The target is a putative ABC transporter from Ixodidae, possibly a single domain of it.

Target sequence: MSIVFQSYLGYCPQRDGVLDLLTGTETLVLQCQLKGIADTTNYIEVLLEVFNMEDIAEQLVGTYSAGNRRKLSLCLSMIGTPQVLLLDEPYVGISTMARKRIINYISALQRAAKMSIVLTSHR

Starting nanobody, numbered sequentially along the chain: QVQLQESGGGLVQPGGSLRLSCAASGTPLSKPGVGWYRQAPGKERELVASIIVGRGPSYAESVEGRFTISRDNVKNTLYLQMNSLKPEDTAMYYCRDDYYDSWGQGTQVTVSS

Modelled complex:
């Protein structure tokens, strides 16, 4: 994965204290609003279940471990069903059960939406 | 683990209709994703229709406008209404819960004059 792509995704604005002051749920709601998705309650509830984030959903993102921030970032990347999804080692730090469920969900989206997925791994 | 049982298949003439049912037991059909697949002899299993959270119902191009997927959460059942059936729709039809990666045993649909 090139350094240029990581620089374009900007580790600065989203890692600043503004996002740290939102809960996981509030972050997901904001992303849905930015994507123009209405009636988000059920959608977010299911996503939290798929990503095994129910128990931290109402905690501030600033308190998340690096692994939980990665789960949230992965979840956010799929909102709005993008045409191309670029995933750089997306499952690091995710439990086997949650990983299987996330993979099943992503695979179902890919089949239904014909979404293109680029997956990279350094190992 | 969810257990799935398809029904409603059979022999029908071209232009006819069938309604497939997939009854779930053990656990409710998952909310993240459920769907219908089919496999014709000598071909790979293909997605026919699905319901996935965050999207409305989706259909294979070959069945768009003829098939309708729906679910009844009270009866814990997934349906596929198949109208204007063609000989190329002949296949074994399978219900799948994508989230649990669970399949039914299938129901045969044969469209022949």
């Amino acid at each position: 994965m090139s350094i240029v792509f990581q620089s374009y995704l900007g580790y600065c604005p989203q890692r600043d204290g503004v996002l740290d002051l939102l809960t996981g749920t509030e972050t997901l709601v904001l992303q849905c609003q930015l994507k123009g998705i209405a009636d988000t309650t059920n959608y977010i509830e299911v996503l939290l279940e798929v990503f095994n984030m129910e128990d931290i959903a109402e905690q501030l993102v600033g308190t998340y471990s690096a692994g939980n921030r990665r789960k949230l970032s992965l979840c956010l990347s799929m909102i709005g069903t993008p045409q191309v999804l670029l995933l750089d080692e997306p499952y690091v730090g995710i439990s086997t059960m949650a990983r299987k469920r996330i993979i099943n969900y992503i695979s179902a989206l890919q089949r239904a939406a014909k979404m293109s997925i680029v997956l990279t791994s350094h190992r | 683990q969810v257990q799935l049982q398809e029904s409603g298949g059979g022999l029908v003439q071209p232009g006819g209709s069938l309604r497939l049912s997939c009854a779930a037991s053990g656990t409710p059909l998952s909310k993240p994703g459920v769907g219908w697949y089919r496999q014709a002899p000598g071909k790979e299993r293909e997605l026919v229709a699905s319901i996935i959270v965050g999207r409305g119902p989706s259909y294979a191009e070959s069945v768009e406008g003829r098939f309708t997927i729906s679910r009844d959460n009270v009866k814990n059942t997934l349906y596929l209404q198949m109208n204007s059936l063609k000989p190329e729709d002949t296949a074994m039809y399978y219900c799948r819960d994508d989230y649990y990666d669970s399949w039914g045993q299938g129901t045969q649909v044969t469209v022949s004059s």

All structures and effects here are computed, and none comes from experiment.

We begin with Lys31→Leu/Asp98→Gln, which likely means worse binding than the starting design. In that design, Lys31 in CDR1 rests against the target's Val46, while Asp98 in CDR3 lies against its Ala108 and forms a salt bridge with its Arg111. The variant has no reliable predicted placement on the target. Glutamine cannot supply the negative charge for that bridge, a plausible cost, but we cannot separate it from the effect of the leucine.

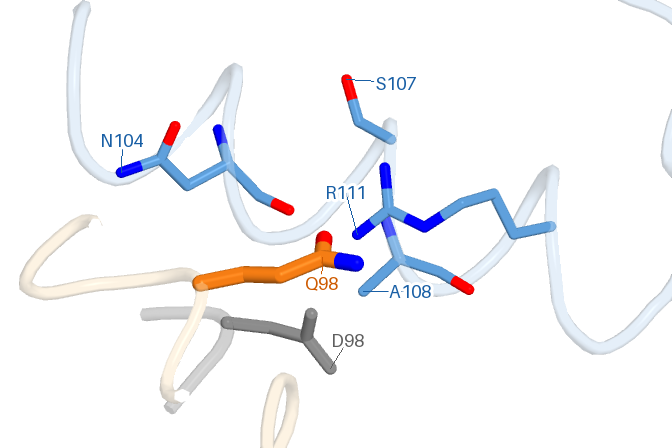
Asp98→Gln laid onto the earlier pose near target Ala108 and Arg111, with the old side chain gray, the new one orange and target residues blue. The close-ups each come from a single predicted structure, whose polar contacts are dashed; the text counts only contacts that most of the models share.

Per the model, Ile52→Met/Asp98→Ala probably impairs recognition of the target severely. The binder's Ile52, in CDR2, sits against the target's Ala108 and Leu109, and the variant yields no trustworthy complex. Methionine trades a compact, branched side chain for a flexible one, and alanine again removes the charge facing the target's Arg111. Either could be responsible.

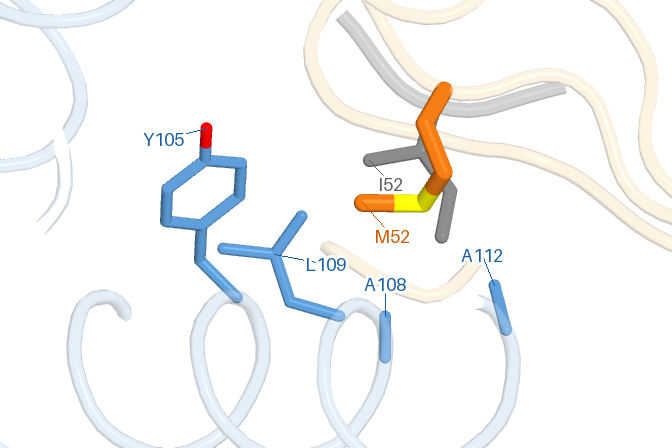
Ile52→Met laid onto the earlier pose, beside target Tyr105, Ala108, Leu109 and Ala112.

The Arg96→Lys mutant should bind far less avidly than the working design, which is still the starting sequence. Arg96 in CDR3 lies close to the target's Arg111, an apparently awkward pairing of like charges. Lysine keeps that charge, yet the model can no longer place the binder with confidence. The contacts do not explain why.

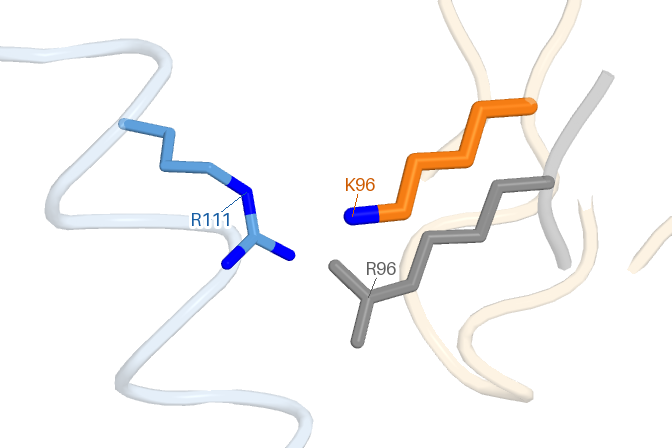
Arg96→Lys near target Arg111.

For Ser50→Asn, the predicted outcome against the working design is a loss. Ser50 in CDR2 only grazes the target's Ala112, and asparagine grazes both Ala108 and Ala112. Those methyl side chains offer an amide no hydrogen-bonding partner, so the extra polar bulk may bring a cost with little return.

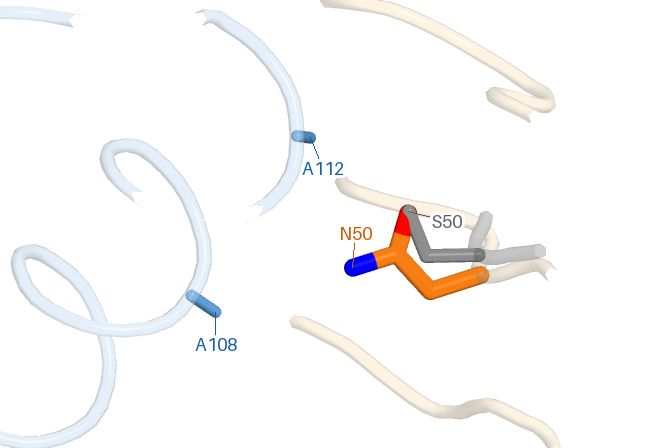
Ser50→Asn beside target Ala108 and Ala112.

Relative to the working design, Asp98→Trp/Tyr99→Glu seems, in the model, to strongly disfavor complex formation. Tyr99 in CDR3 lies against the target's Val50 and Arg101, hydrogen-bonds to Arg101, and makes a backbone hydrogen bond with Asn104. No dependable pose emerges once its ring and the neighboring Asp98 charge are both gone, and the damage cannot be assigned to either change.

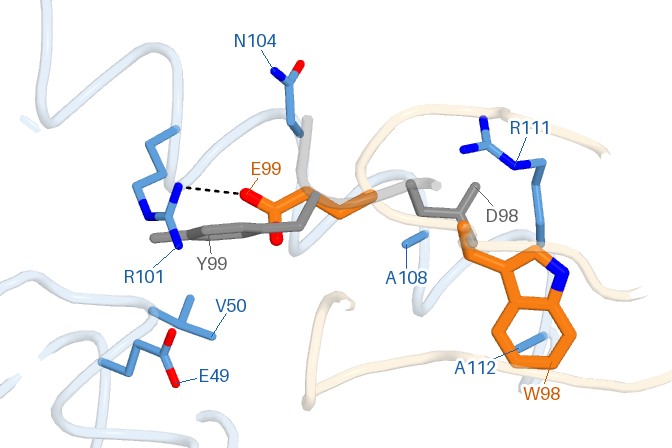
Asp98→Trp/Tyr99→Glu with target Val50, Arg101, Asn104, Ala108 and Arg111.

Tyr99→Lys is likely a large setback for binding. The model finds no convincing arrangement, and this time the change at position 99 stands alone. A tyrosine ring offers a broad face to the target's Val50 and Arg101. Lysine is narrow and would bring a positive charge toward that arginine, which suggests a mismatch in both shape and charge.

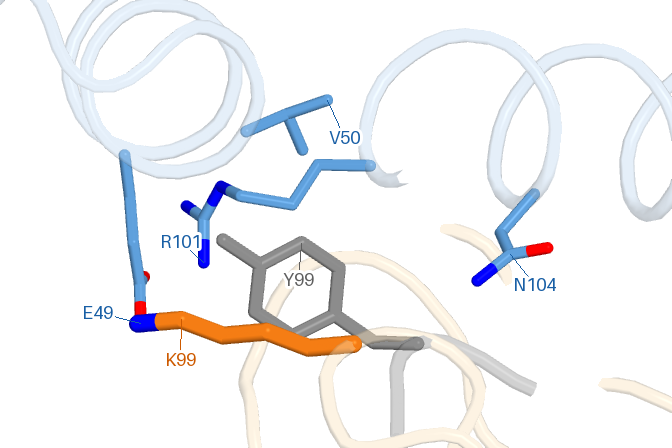
Tyr99→Lys among target Glu49, Val50, Arg101 and Asn104.

The short version for Lys31→Arg is that better binding is predicted. Lysine only leaned on the target's Val46. Arginine keeps that contact, adds salt bridges to the target's Glu45 and Glu49, and hydrogen-bonds to its Asn42. The charge is unchanged, so the benefit probably comes from the guanidinium group, which reaches farther and donates hydrogen bonds in several directions. This variant becomes the working design.

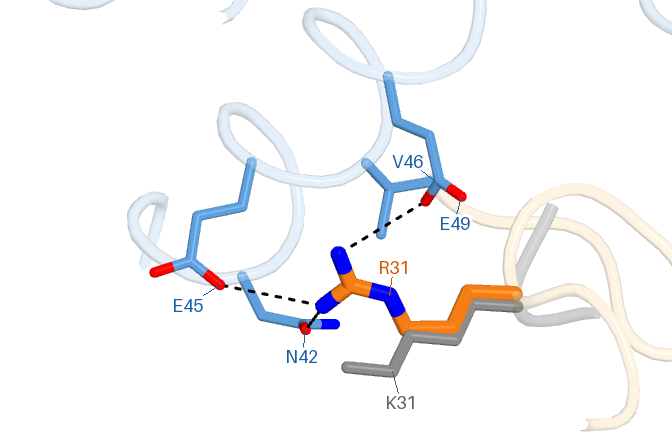
Lys31→Arg with target Asn42, Glu45, Val46 and Glu49.

According to the model, Arg31→Lys/Ile52→Leu probably does serious harm to recognition. The reversion gives up the arginine's polar network, while leucine moves the branch point of a side chain that now nestles against the target's Ala108, Leu109 and Ala112. No reliable pose remains. Notice that this variant is simply the starting design with Leu52, and the starting design did have a pose. That points to the shape of isoleucine mattering, beyond its hydrophobicity.

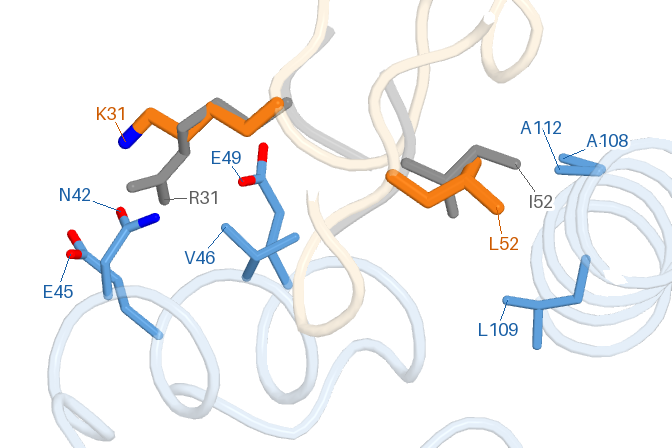
Arg31→Lys/Ile52→Leu with target Glu45, Val46, Glu49, Ala108 and Leu109.

The Arg55→Met/Tyr99→Lys mutant is expected to bind less avidly than the working design. Arg55 in CDR2 touches the target's Thr81 and Ala113, and methionine extends that contact to Leu109 and Ala112. Lys99 forms a salt bridge with the target's Glu49, but gives up the tyrosine's contacts with Val50 and Asn104 and sits near the like-charged Arg101. Elsewhere, binder Asp101 meets target Asn104, and binder Ile52 leaves target Ala112. Lys99 can therefore be accommodated in this setting, although the new contacts apparently fail to repay what is lost.

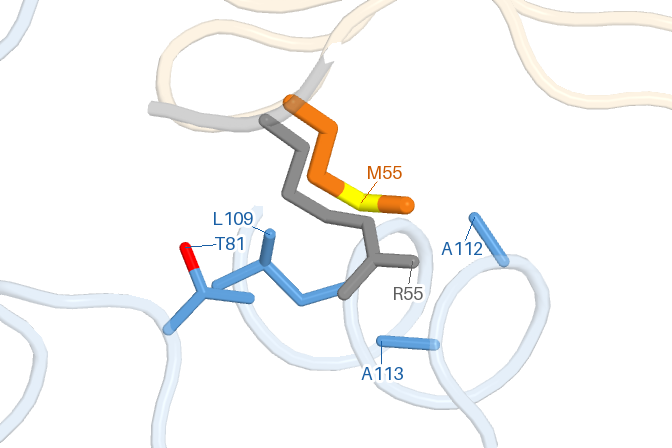
Arg55→Met with target Thr81, Leu109, Ala112 and Ala113.

For Gly54→Phe, the computed outcome against the working design is a large loss. Gly54 in CDR2 just brushes the target's Tyr43 and Thr81, and with phenylalanine there the binder cannot be confidently placed. The loop, with its present neighbors, may be unable to position so large a ring.

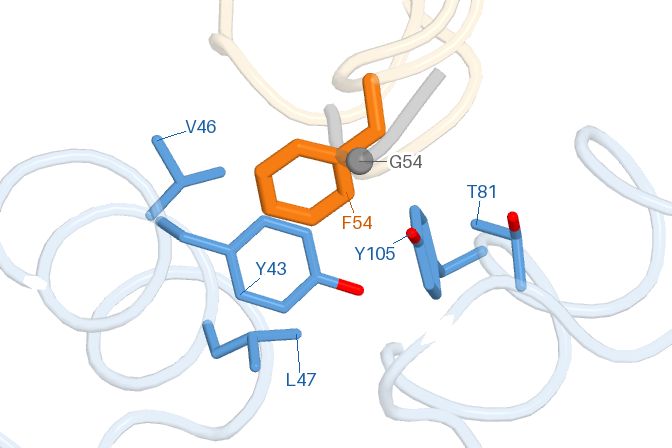
Gly54→Phe near target Tyr43, Val46, Leu47, Thr81 and Tyr105.

Compared with the working design, Ser50→Asp is predicted to disfavor the complex strongly. The serine's light touch on the target's Ala112 gives way to no credible pose at all. Together with the asparagine result, this suggests that a larger polar group fits poorly here, and a charged one worse still.

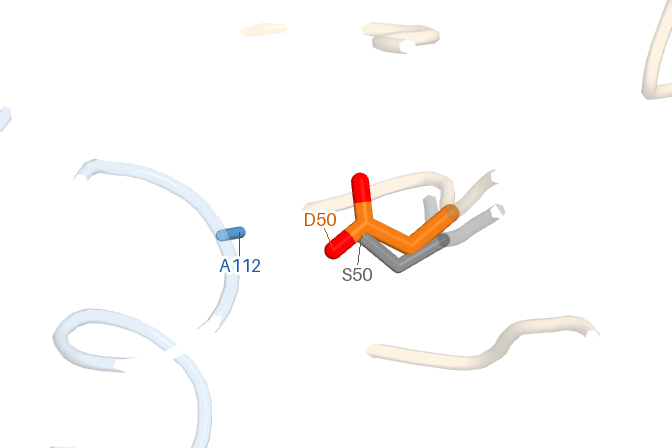
Ser50→Asp beside target Ala112.

Gly54→Asp is likely a major setback for binding as well, and the model again settles on no arrangement. The glycine lies near the target's Tyr43 and Thr81, neither of which offers a positive charge. Aspartate may pay for shedding water there without gaining a salt bridge.

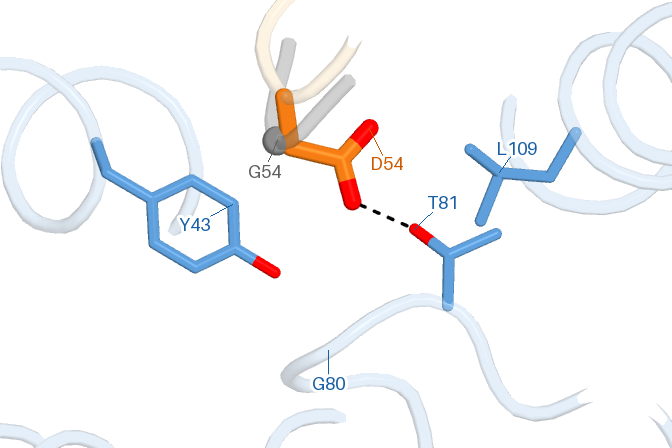
Gly54→Asp near target Tyr43, Gly80, Thr81 and Leu109.

In short, Val53→Ser/Tyr99→Ser likely means much worse binding. Val53 in CDR2 fits against the target's Tyr43, Val46 and Tyr105, with a backbone hydrogen bond to Tyr105, while the binder's Tyr99 covers target Val50 and Arg101. The serines remove nonpolar surface from both loops at once, a reasonable explanation for the lack of a dependable pose, though their shares are unknown.

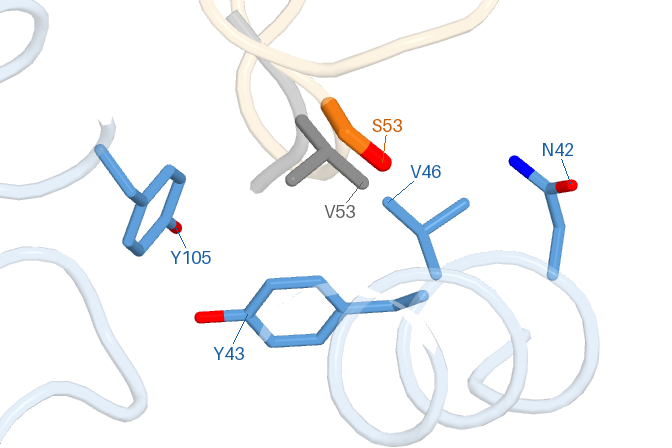
Val53→Ser laid onto the earlier pose, among target Asn42, Tyr43, Val46 and Tyr105.

By the model's account, Tyr99→Glu probably impairs recognition badly. You might expect glutamate to pair with the target's Arg101, but no convincing complex appears. It would also approach the target's Glu49 and cover Val50 poorly. Since neither charge does well at this position, the ring itself seems to be what counts.

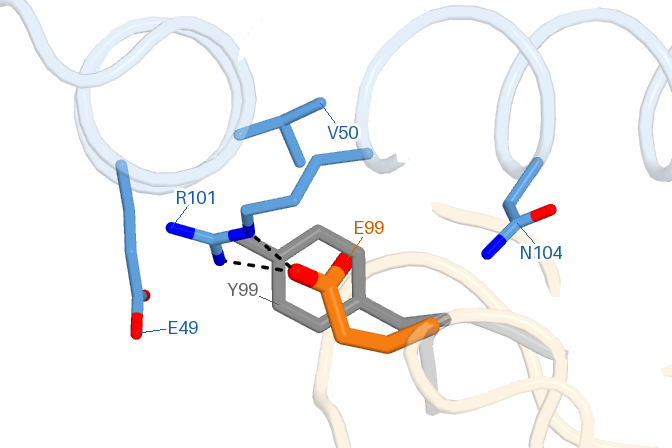
Tyr99→Glu among target Glu49, Val50, Arg101 and Asn104.

The Pro57→Ile mutant should, by prediction, bind more avidly than the working design. Neither residue at this CDR2 position makes lasting contact with the target, so the effect appears indirect. The binder's Ile52 gains the target's Tyr105 and leaves Ala112, its Asp98 gains a backbone hydrogen bond with target Asn104, and its Arg55 leaves target Thr81. Removing proline's backbone constraint may let the loop settle differently. Ile57 joins Arg31 in the working design.

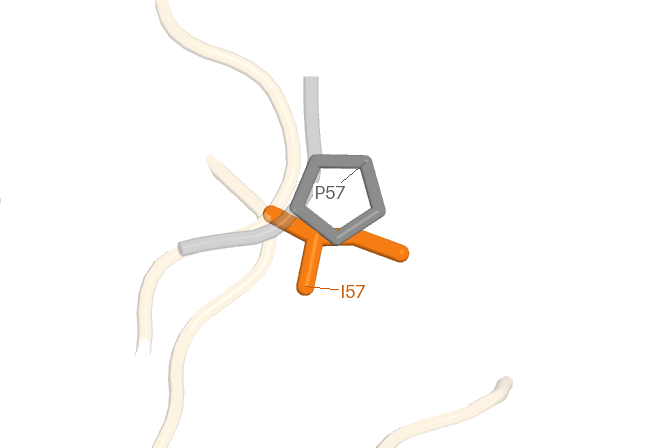
Pro57→Ile, with no target residue close enough to be drawn.

With the updated working design for comparison, the modelled outcome for Arg96→Asp/Tyr99→Trp is a large loss. On paper, aspartate turns repulsion from the target's Arg111 into attraction, and tryptophan keeps an aromatic ring where tyrosine meets the target's Glu49, Val50 and Arg101. Yet no reliable pose results. Tryptophan may be too bulky, or Arg96 may have a structural role, and the pair cannot tell us which.

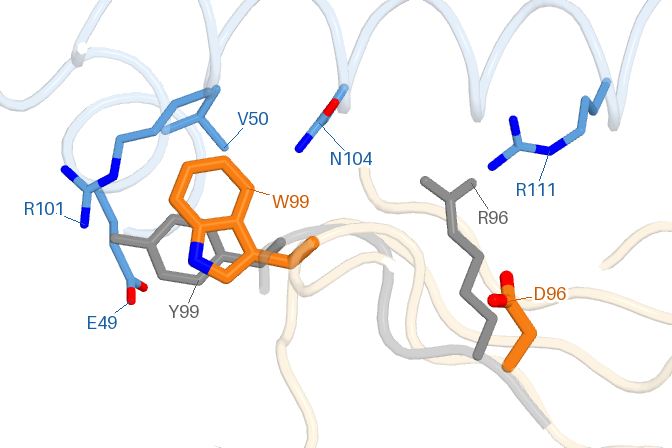
Arg96→Asp/Tyr99→Trp with target Glu49, Val50, Arg101, Asn104 and Arg111.

Relative to the working design, Ser58→Leu appears in the model to disfavor complex formation heavily. Both residues at this CDR2 position touch the target's Ala112, so look farther away. The binder's framework residues Tyr37 and Leu47 stop packing against target Arg111, and its Ile52 loses target Tyr105. Binder Pro32 picks up Tyr105 and binder Gly54 gains a backbone hydrogen bond with target Thr81, evidently without compensating. The larger side chain may be nudging the whole binder out of position.

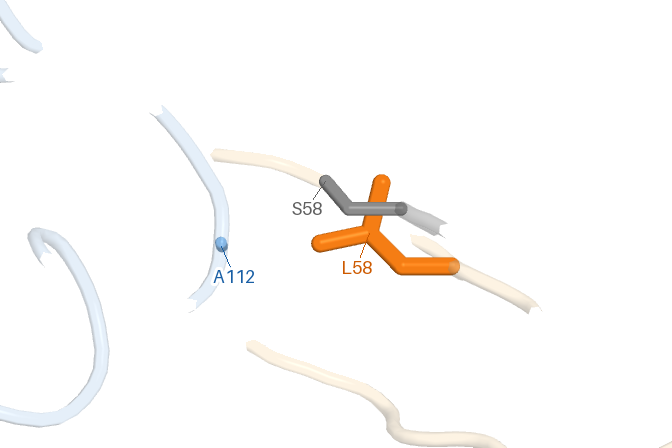
Ser58→Leu beside target Ala112.

Gly54→Phe/Arg55→Tyr is likely a large improvement in binding. Where glycine made only glancing contact, Phe54 lies against the target's Tyr43, Val46 and Leu47. Arg55 touched only the target's Ala113, whereas Tyr55 spreads across Thr81, Pro82, Leu109, Lys114 and Met115 and hydrogen-bonds to the Pro82 backbone. Aromatic rings suit these largely nonpolar surfaces.

Other contacts adjust. Binder Arg31 now packs against target Glu49, Pro32 moves from target Val46 to Tyr105, and Tyr99 gains a hydrogen bond to the target's Val50 backbone. Binder Val53 leaves target Tyr43, and Tyr37 keeps its hydrogen bond to target Arg111 but loses its packing there. Recall that Phe54 alone did very poorly. It now has both Tyr55 and Ile57 nearby, and Tyr55 is never tested alone, so the credit belongs to the pair in this setting. Both changes are kept.

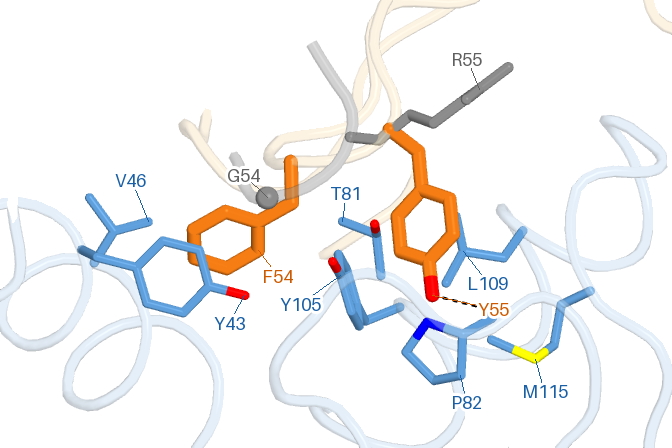
Gly54→Phe/Arg55→Tyr with target Tyr43, Val46, Thr81, Pro82, Leu109 and Met115.

The best design overall carries Lys31→Arg/Gly54→Phe/Arg55→Tyr/Pro57→Ile. It is predicted to bind far better than the starting nanobody, with a confidently modelled interface.

Final sequence: QVQLQESGGGLVQPGGSLRLSCAASGTPLSRPGVGWYRQAPGKERELVASIIVFYGISYAESVEGRFTISRDNVKNTLYLQMNSLKPEDTAMYYCRDDYYDSWGQGTQVTVSS

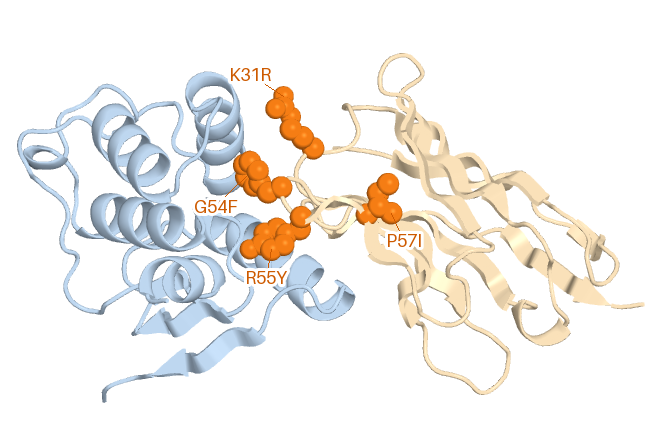
The whole final complex, with the target pale blue, the binder pale orange and side chains that differ from the start as orange spheres.

For this target, the predictions favor a hydrophobic CDR2 flanked by well-placed polar contacts. The binder's Ile52 and Val53 supply branched side chains against the target's helical surface around Val46, Tyr105, Ala108 and Leu109. Phe54 and Tyr55 together extend that coverage to target Tyr43 and Leu47 and the loops bearing Pro82 and Met115, and isoleucine is preferred to proline at nearby position 57. Around this core, the predictions favor arginine at binder position 31 to pair with target Glu49, and tyrosine at 99 to cover target Val50 and Arg101. They also support keeping Asp98 opposite target Arg111, though it is never changed alone, along with the framework residues Tyr37 and Leu47 that meet the same arginine.

The predictions argue against enlarging the binder's serines at 50 and 58 near target Ala112, putting a charge at 99 or an aspartate at 54, and introducing Phe54 without its accompanying CDR2 changes. They also favor leaving Ile52 and Arg96 as they are, since even conservative replacements at those positions fare poorly.